# Shaping a nanobody against an NPR central domain

The starting design is a 120-residue nanobody (VHH) modelled against helices of the regulatory protein NPR central domain-containing protein from Aegilops tauschii subsp. strangulata.

Target sequence: LAPCHTCELCKQLAGMVEKASIEDVMKVLMASRKQDLHQLWNTCSHLVAKSGLPPEVLAKHLPLDVVAKIDDLRLKSSMSRRS

Starting nanobody: QVKLQQSGGGLVQPGGSLRLSCAASESISSAPRSGWYRQAPGNQRELVATILGSGVPLYADSVKGRFTISRDNAKNTVYLQMNNLEPGDTAVYYCNLKSASKESGIHAYWGQGTQVTVSS

Computed backbone of the complex, before any changes:
């Protein structure tokens, strides 16, 4: 059968990171890239983008290319998608 | 459609300086994010300097204190000042601009690349 357990586990992990500290979210973000876990990556990156942490603080914990991707999400969120 | 024209590369001795320019064909005031990437043979393209959408400049550790990114919206140009160059800075450098729009999301524009060679 298809990997339904994988979909359910990814859903549970996403729910757990939404309640985690932002420092733990950033650690999970980096692990999700290394393991190519796209759903978890998307959840964590949006949480970091919404956190309001200054880019200088993000750069202390994340590689520059990841900080730039967080900035992409922040740029995107500043534009309305309804119009 | 925005076109980016790069200039300013070349051959330089270690310890020397170069200033890269990246001129846009249209106004860059609506494209707040700019950056410089480099790619040496056998390596992946890496981001070395960026001005984020907020206006904050950030640098890779390998170039901090030696490289400075800037932009001049009146001239529609992004610059990378590279000082105290080392052989390890040898690469093709690419400028990048990113903008956002309601219809299309994030748009990325790339320059053609310019070779920087630092040799003793």
């Amino acid at each position: 059968l298809a990997p339904c357990h994988t979909c359910e586990l990814c859903k549970q992990l996403a729910g757990m990171v939404e309640k985690a500290s932002i420092e733990d979210v950033m650690k999970v973000l980096m692990a999700s890239r290394k393991q190519d876990l796209h759903q978890l990556w998307n959840t964590c990156s949006h949480l970091v983008a919404k956190s309001g942490l200054p880019p200088e603080v993000l750069a202390k914990h994340l590689p520059l290319d990841v900080v730039a991707k967080i900035d992409d999400l922040r740029l995107k969120s500043s534009m309305s998608r309804r119009s | 459609q925005v076109k980016l024209q790069q200039s300013g590369g070349g051959l330089v001795q270690p310890g020397g300086s170069l200033r890269l320019s990246c001129a846009a064909s249209e106004s860059i005031s609506s494209a707040p994010r700019s950056g410089w990437y480099r790619q040496a043979p056998g390596n992946q393209r890496e981001l070395v300097a960026t001005i984020l959408g907020s206006g904050v400049p950030l640098y890779a550790d390998s170039v901090k204190g030696r490289f400075t990114i800037s932009r001049d919206n009146a001239k529609n140009t992004v610059y990378l000042q590279m000082n105290n160059l080392e052989p390890g800075d040898t690469a093709v450098y690419y400028c990048n601009l990113k903008s956002a729009s309601k219809e299309s999301g994030i748009h990325a524009y790339w320059g053609q690349g310019t070779q920087v060679t630092v040799s003793s």

Numbering runs sequentially along each chain, not by an antibody scheme. All structures and outcomes here are computational predictions, not experimental measurements.

The binder's CDR1 residue R33 reaches target A68, D71 and D72. CDR2 lies across target P55, E56, L64 and D71, with framework L47 also touching L64, while CDR3 meets target D72, L75, K76 and M79. Each variant is compared with the template, the best design so far. Replacements are always in the binder.

## Contacts from the three loops

V56T adds a hydroxyl to a CDR2 residue that rests on target E56. The ranking is essentially unchanged. Threonine touches both P55 and E56, and binder L58 picks up target A59. The similarity in shape between threonine and valine probably explains the tolerance.

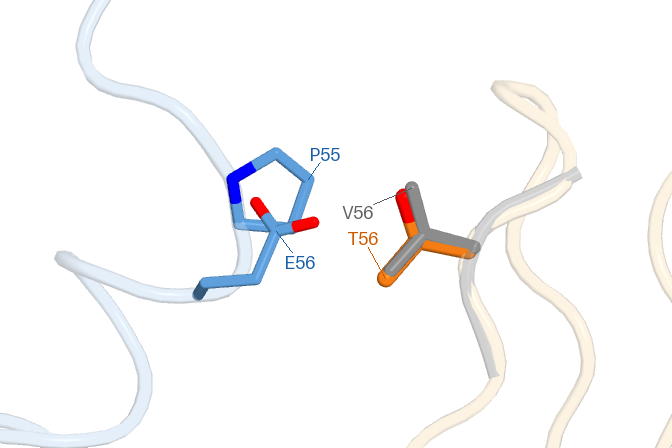
V56T beside target P55 and E56, with the old side chain gray, the new one orange and target residues blue. In every panel, a dashed line is a polar contact in that particular model; only those that persist from model to model count as bonds in the text.

R33G removes the side chain that forms salt bridges with target D71 and D72, packs against A68 and hydrogen-bonds to its backbone. This variant ranks lower. Glycine makes no lasting contact, suggesting that arginine's reach and charge matter on this acidic helix.

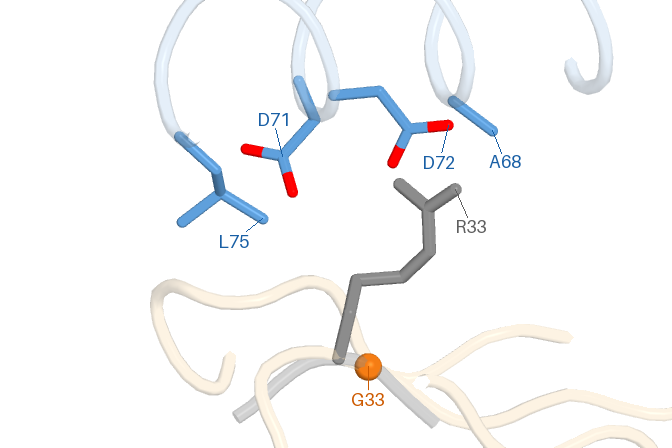
R33G near target A68, D71 and D72.

R33Y replaces the same arginine, together with S34T, which is off the interface, and S101P, where the serine grazes target M79. The combination is computed to be unfavorable. The pose shifts, and Y33 packs on target L64 and A68 without replacing the salt bridges. Binder K98 also loses its bridge to D72. Lost charge pairing is a plausible cause, though the replacements cannot be separated.

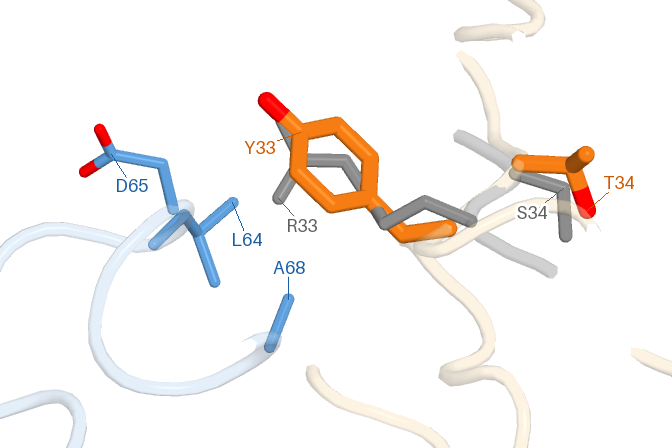
R33Y and S34T with target L64, D65 and A68.

S101W puts a large ring where the CDR3 serine only brushes target M79. The calculation disfavors it, and no reliable pose emerges. Tryptophan may be too bulky for this loop position.

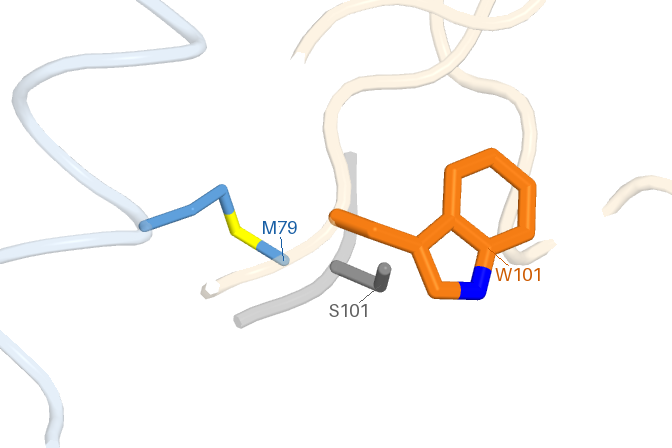
S101W beside target M79.

The next variant combines L52M, L58F and S101G. Both CDR2 leucines pack on target P55, with L52 also reaching D71 and L58 reaching L64, while S101 is peripheral. It ranks far lower and has no dependable pose. Reshaping both leucines may spoil their fit, although glycine could also loosen CDR3.

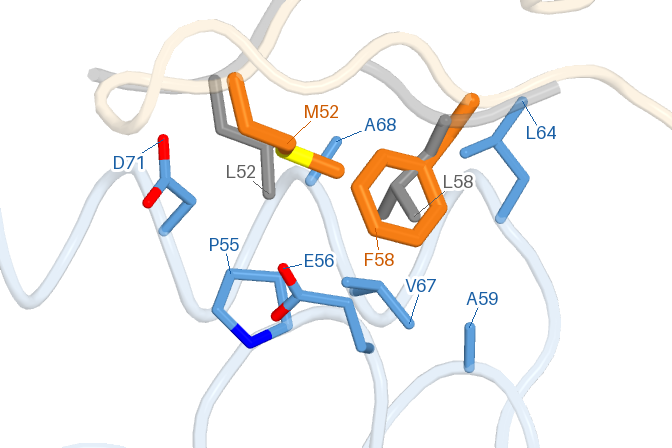
L52M and L58F near target P55, L64 and D71.

L52H alone places a polar ring at the leucine's contact with target P55 and D71. The effect is computed to be about neutral. Histidine keeps P55 and hydrogen-bonds to D71, but the backbone of binder G53 loses its bond to D71, so gain and loss may cancel.

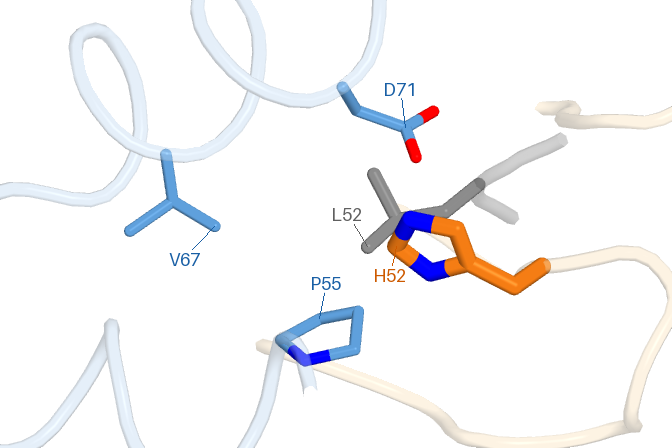
L52H with target P55, V67 and D71.

R33G returns with L52I and L58A, altering the salt bridges to target D71 and D72 and both leucine contacts on P55. The variant is predicted to bind much worse, and its placement is uncertain. R33G is already costly alone, and the leucine replacements probably add to the damage.

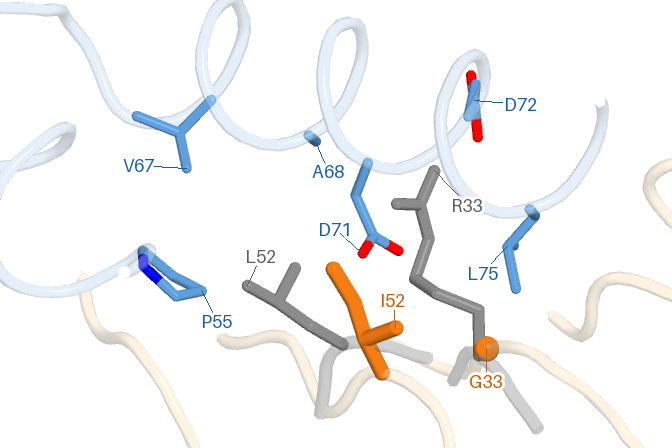
R33G and L52I near target P55, A68, D71 and D72.

T50S and Y59F change residues that lightly touch target L64, while L52Q changes the contact with P55 and D71. The calculation strongly disfavors the set and cannot place it reliably. Position 52, the most engaged of them, is a suspect, but no variant isolates this glutamine.

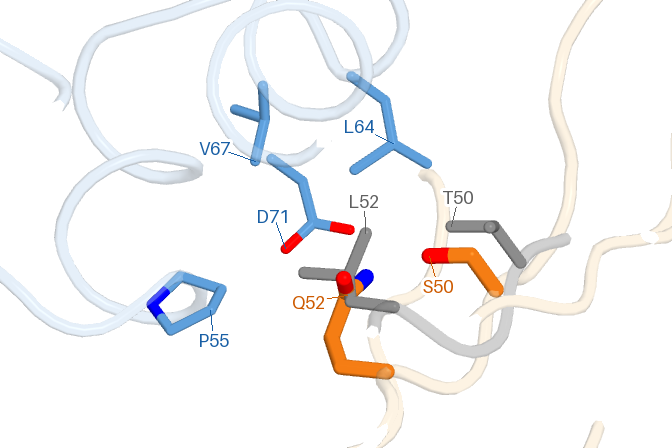
T50S and L52Q near target P55, L64 and D71.

S101T adds a methyl group to the serine at the edge of target M79. It ranks level with the template. Threonine makes equally little contact, so a small side chain here seems to contribute little.

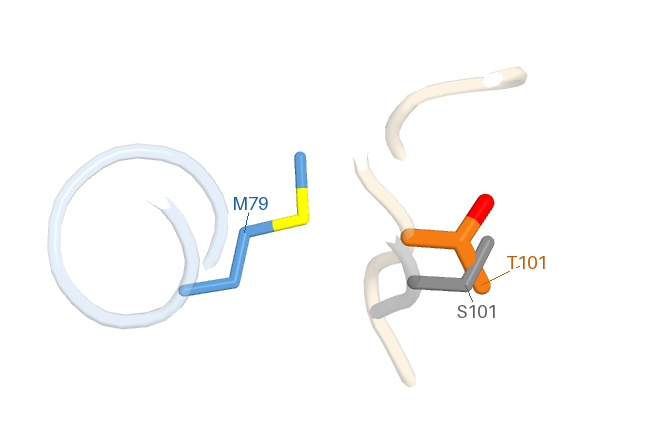
S101T beside target M79.

## The patch around target P55 and L64

L58I moves the branch point of a side chain that spans target P55 and L64. It is predicted to bind worse. Isoleucine keeps L64 but loses P55, suggesting that shape matters here as well as hydrophobicity.

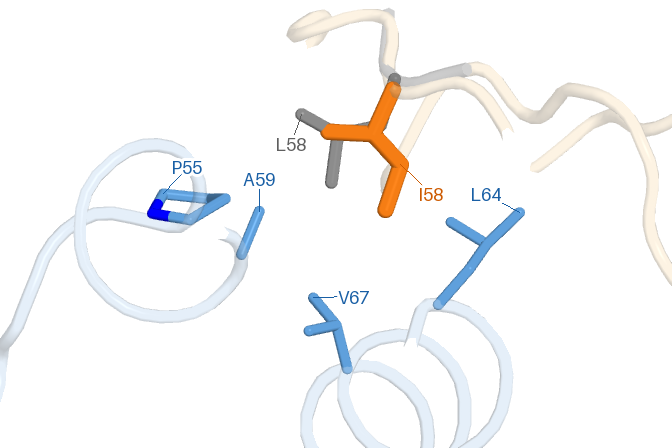
L58I with target P55, A59 and L64.

L58M changes that same leucine, alongside S54R, at a marginal contact with target D71, and I106L, at a contact with L75 and K76. The ranking hardly moves. Methionine covers P55, E56, A59 and L64, and L106 adds D72. However, R54 finds no steady partner and binder G53 loses its bond to D71, perhaps offsetting the extra packing.

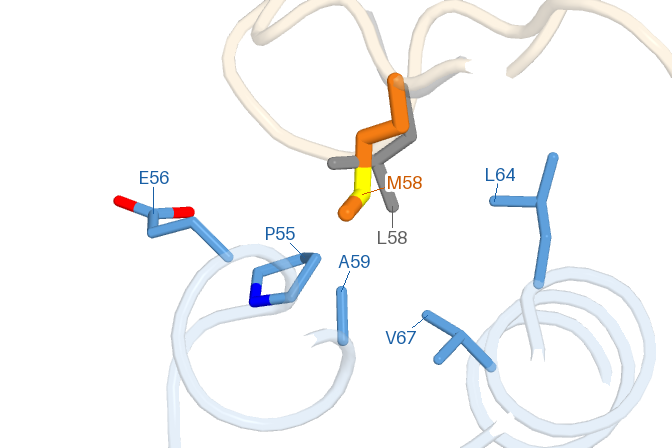
L58M with target P55, E56, A59 and L64.

T50E, L52P and I106V alter a light contact with target L64, the packing on P55 and D71, and the packing on L75 and K76, respectively. Together they rank lower. E50 packs on L64 and A68 but brings negative charge near D71. P52 keeps only P55, and V106 only K76. Repulsion and reduced packing may both contribute.

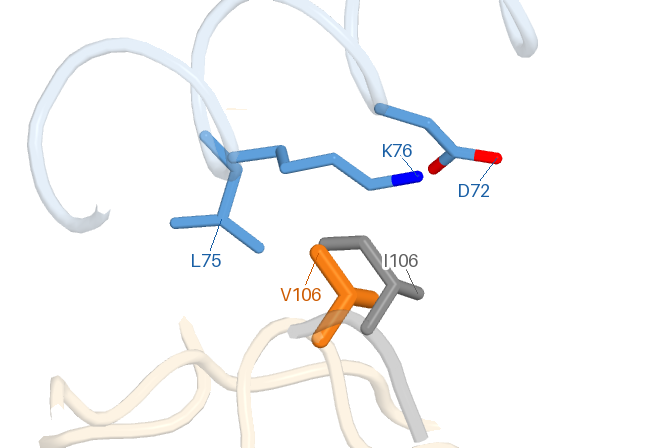
I106V with target D72, L75 and K76.

L52D, G53S and L58F change both leucines on target P55 and the glycine whose backbone bonds to D71. This set is computed to be highly unfavorable, with no trustworthy pose. An aspartate beside D71 could be repelled, but the other replacements may share responsibility.

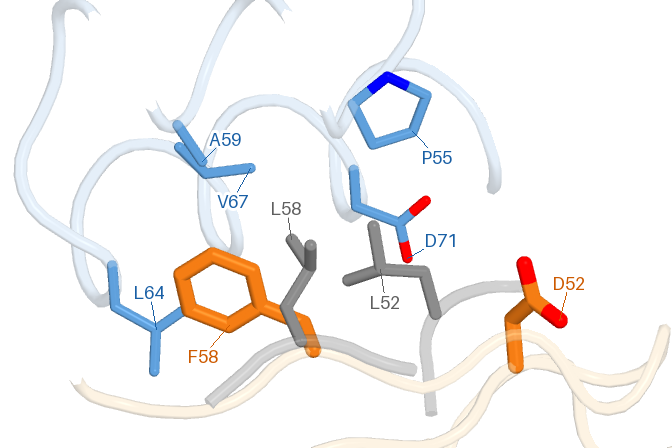
L52D and L58F near target P55, L64 and D71.

## The helix from target D65 to L75

G53R adds a long, cationic side chain where only the backbone bonds to target D71. It ranks higher and becomes the template. R53 keeps that bond, forms a salt bridge with D72 and packs on L75. The pose shifts, and binder R33 trades D71 and D72 for a bridge to D65 and packing on L64. The likely advantage is that the arginines now serve separate acidic sites along the helix.

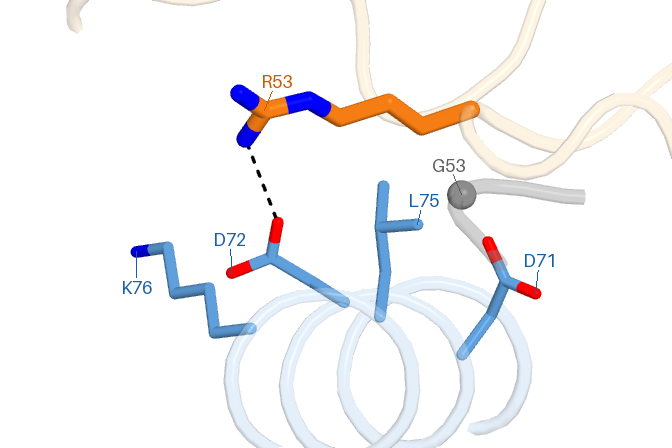
G53R with target D71, D72 and L75.

E103I, G105D and I106F change CDR3 residues that have no steady target contact in this shifted pose. The calculation favors the variant, and all three replacements are carried forward. I103 packs on target H38 and W41, D105 forms a salt bridge with the target's R33 despite lying near acidic D65, and F106 packs on D65, A68 and K69. The backbones of binder residues 102, 103 and 105 hydrogen-bond to target K69. Engaging this part of the loop probably explains the gain, though no single replacement can be credited.

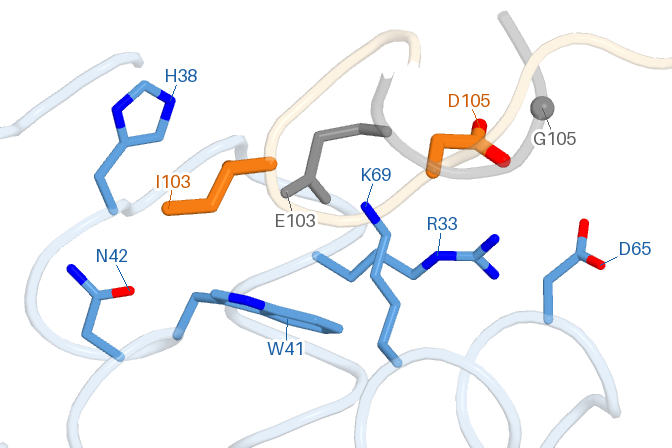
E103I and G105D with target R33, H38, W41, D65 and K69.

R53V substitutes a short, branched side chain for the arginine contacting target D71, D72 and L75. It ranks far lower, and no convincing pose remains. Valine cannot form the salt bridge, and its branching may also strain a backbone that accommodates both glycine and arginine.

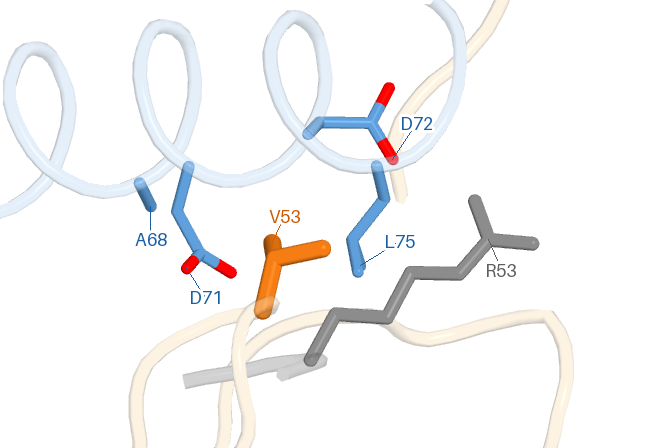
R53V near target D71, D72 and L75.

D105Y replaces the aspartate that pairs with target R33, sits near D65 and bonds through its backbone to K69. Predicted binding is about the same. Tyrosine packs on target R33 and keeps the backbone bond. Packing and relief of repulsion from D65 may compensate for the lost salt bridge.

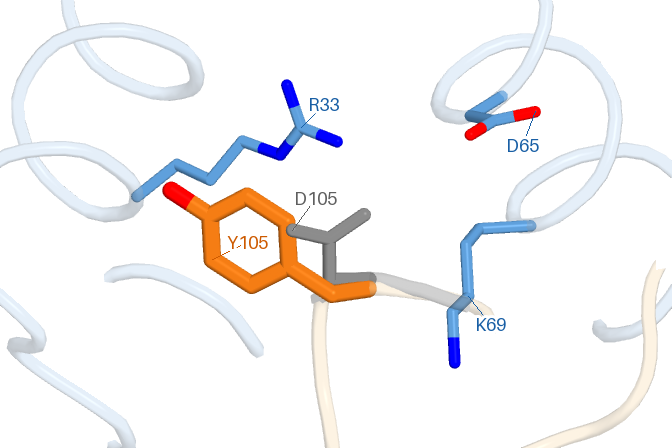
D105Y with target R33, D65 and K69.

S54R, V56R and F106R introduce arginines at other contacts. In this template S54 hydrogen-bonds to target D71 and packs on L75, V56 touches P55, and F106 lies on D65, A68 and K69. The variant is predicted to bind much worse. The pose shifts, and although R56 pairs with target E56, R54 and R106 make no lasting contact. Binder R33 also exchanges D65 for D72, and R53 loses its backbone bond to D71. Added charge apparently cannot make up for the displaced contacts.

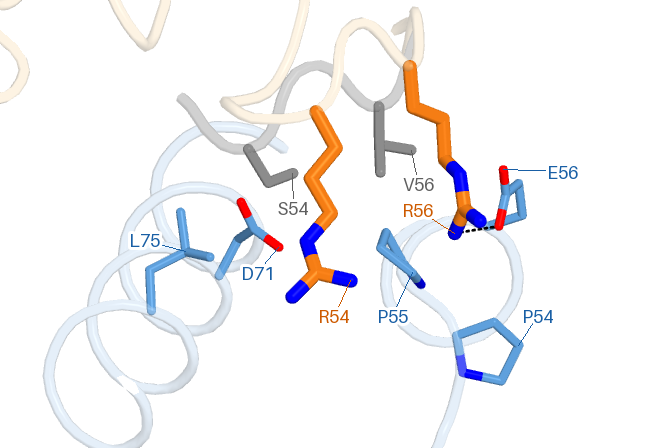
S54R and V56R near target P55, E56, D71 and L75.

L52R puts a positive charge in place of the leucine now packed on target P55, A68 and D71. The calculation strongly disfavors it. R52 forms a salt bridge with D71 and touches L75, but in a different pose. The original site probably needs a more compact side chain that stays against P55.

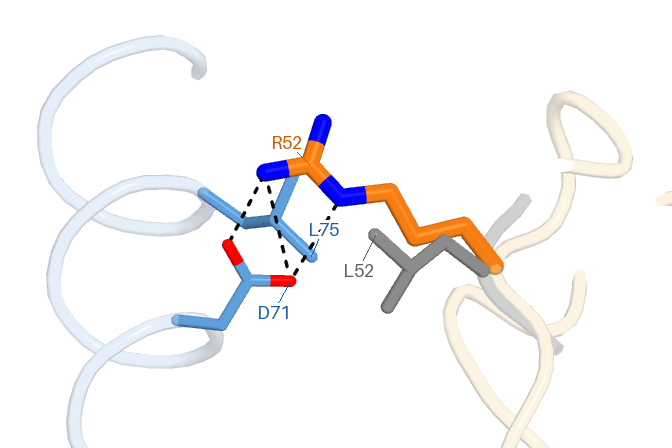
L52R with target D71 and L75.

## The resulting interface

The best design carries G53R, E103I, G105D and I106F. It ranks far higher than the start, and its interface is modelled with confidence.

Final nanobody: QVKLQQSGGGLVQPGGSLRLSCAASESISSAPRSGWYRQAPGNQRELVATILRSGVPLYADSVKGRFTISRDNAKNTVYLQMNNLEPGDTAVYYCNLKSASKISDFHAYWGQGTQVTVSS

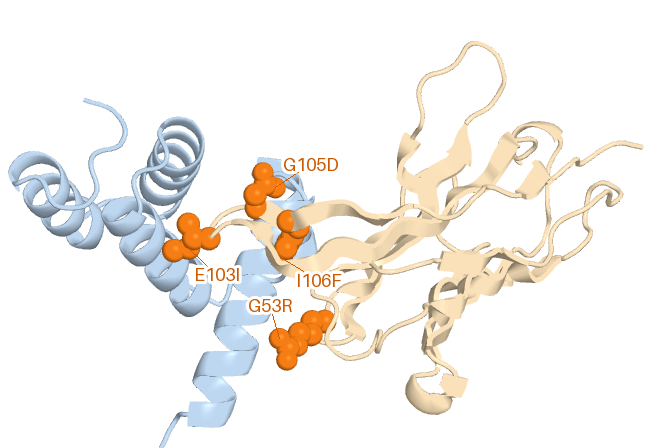
The final complex, with the target pale blue, the binder pale orange and side chains that differ from the start as orange spheres.

The predictions favor arginines at binder positions 33 and 53, paired with target D65 and D72, and binder K98 also meets D65. Between these acidic sites and target P55, they favor compact packing from L52, with histidine tolerated in the starting pose. Binder S54 supplies hydrogen bonds to D71, and leucine is preferred to isoleucine at 58 in the starting pose.

In CDR3, the favored combination has hydrophobic I103 against target H38 and W41, aromatic F106 against A68 and K69, and backbone bonds to K69. Position 105 accepts aspartate or tyrosine.

The calculations argue against removing either key arginine, placing tryptophan at 101, or changing both CDR2 leucines together, and they cast doubt on acidic side chains near target D71. Positive charge appears useful where it reaches an acidic partner while preserving nearby packing and hydrogen bonds.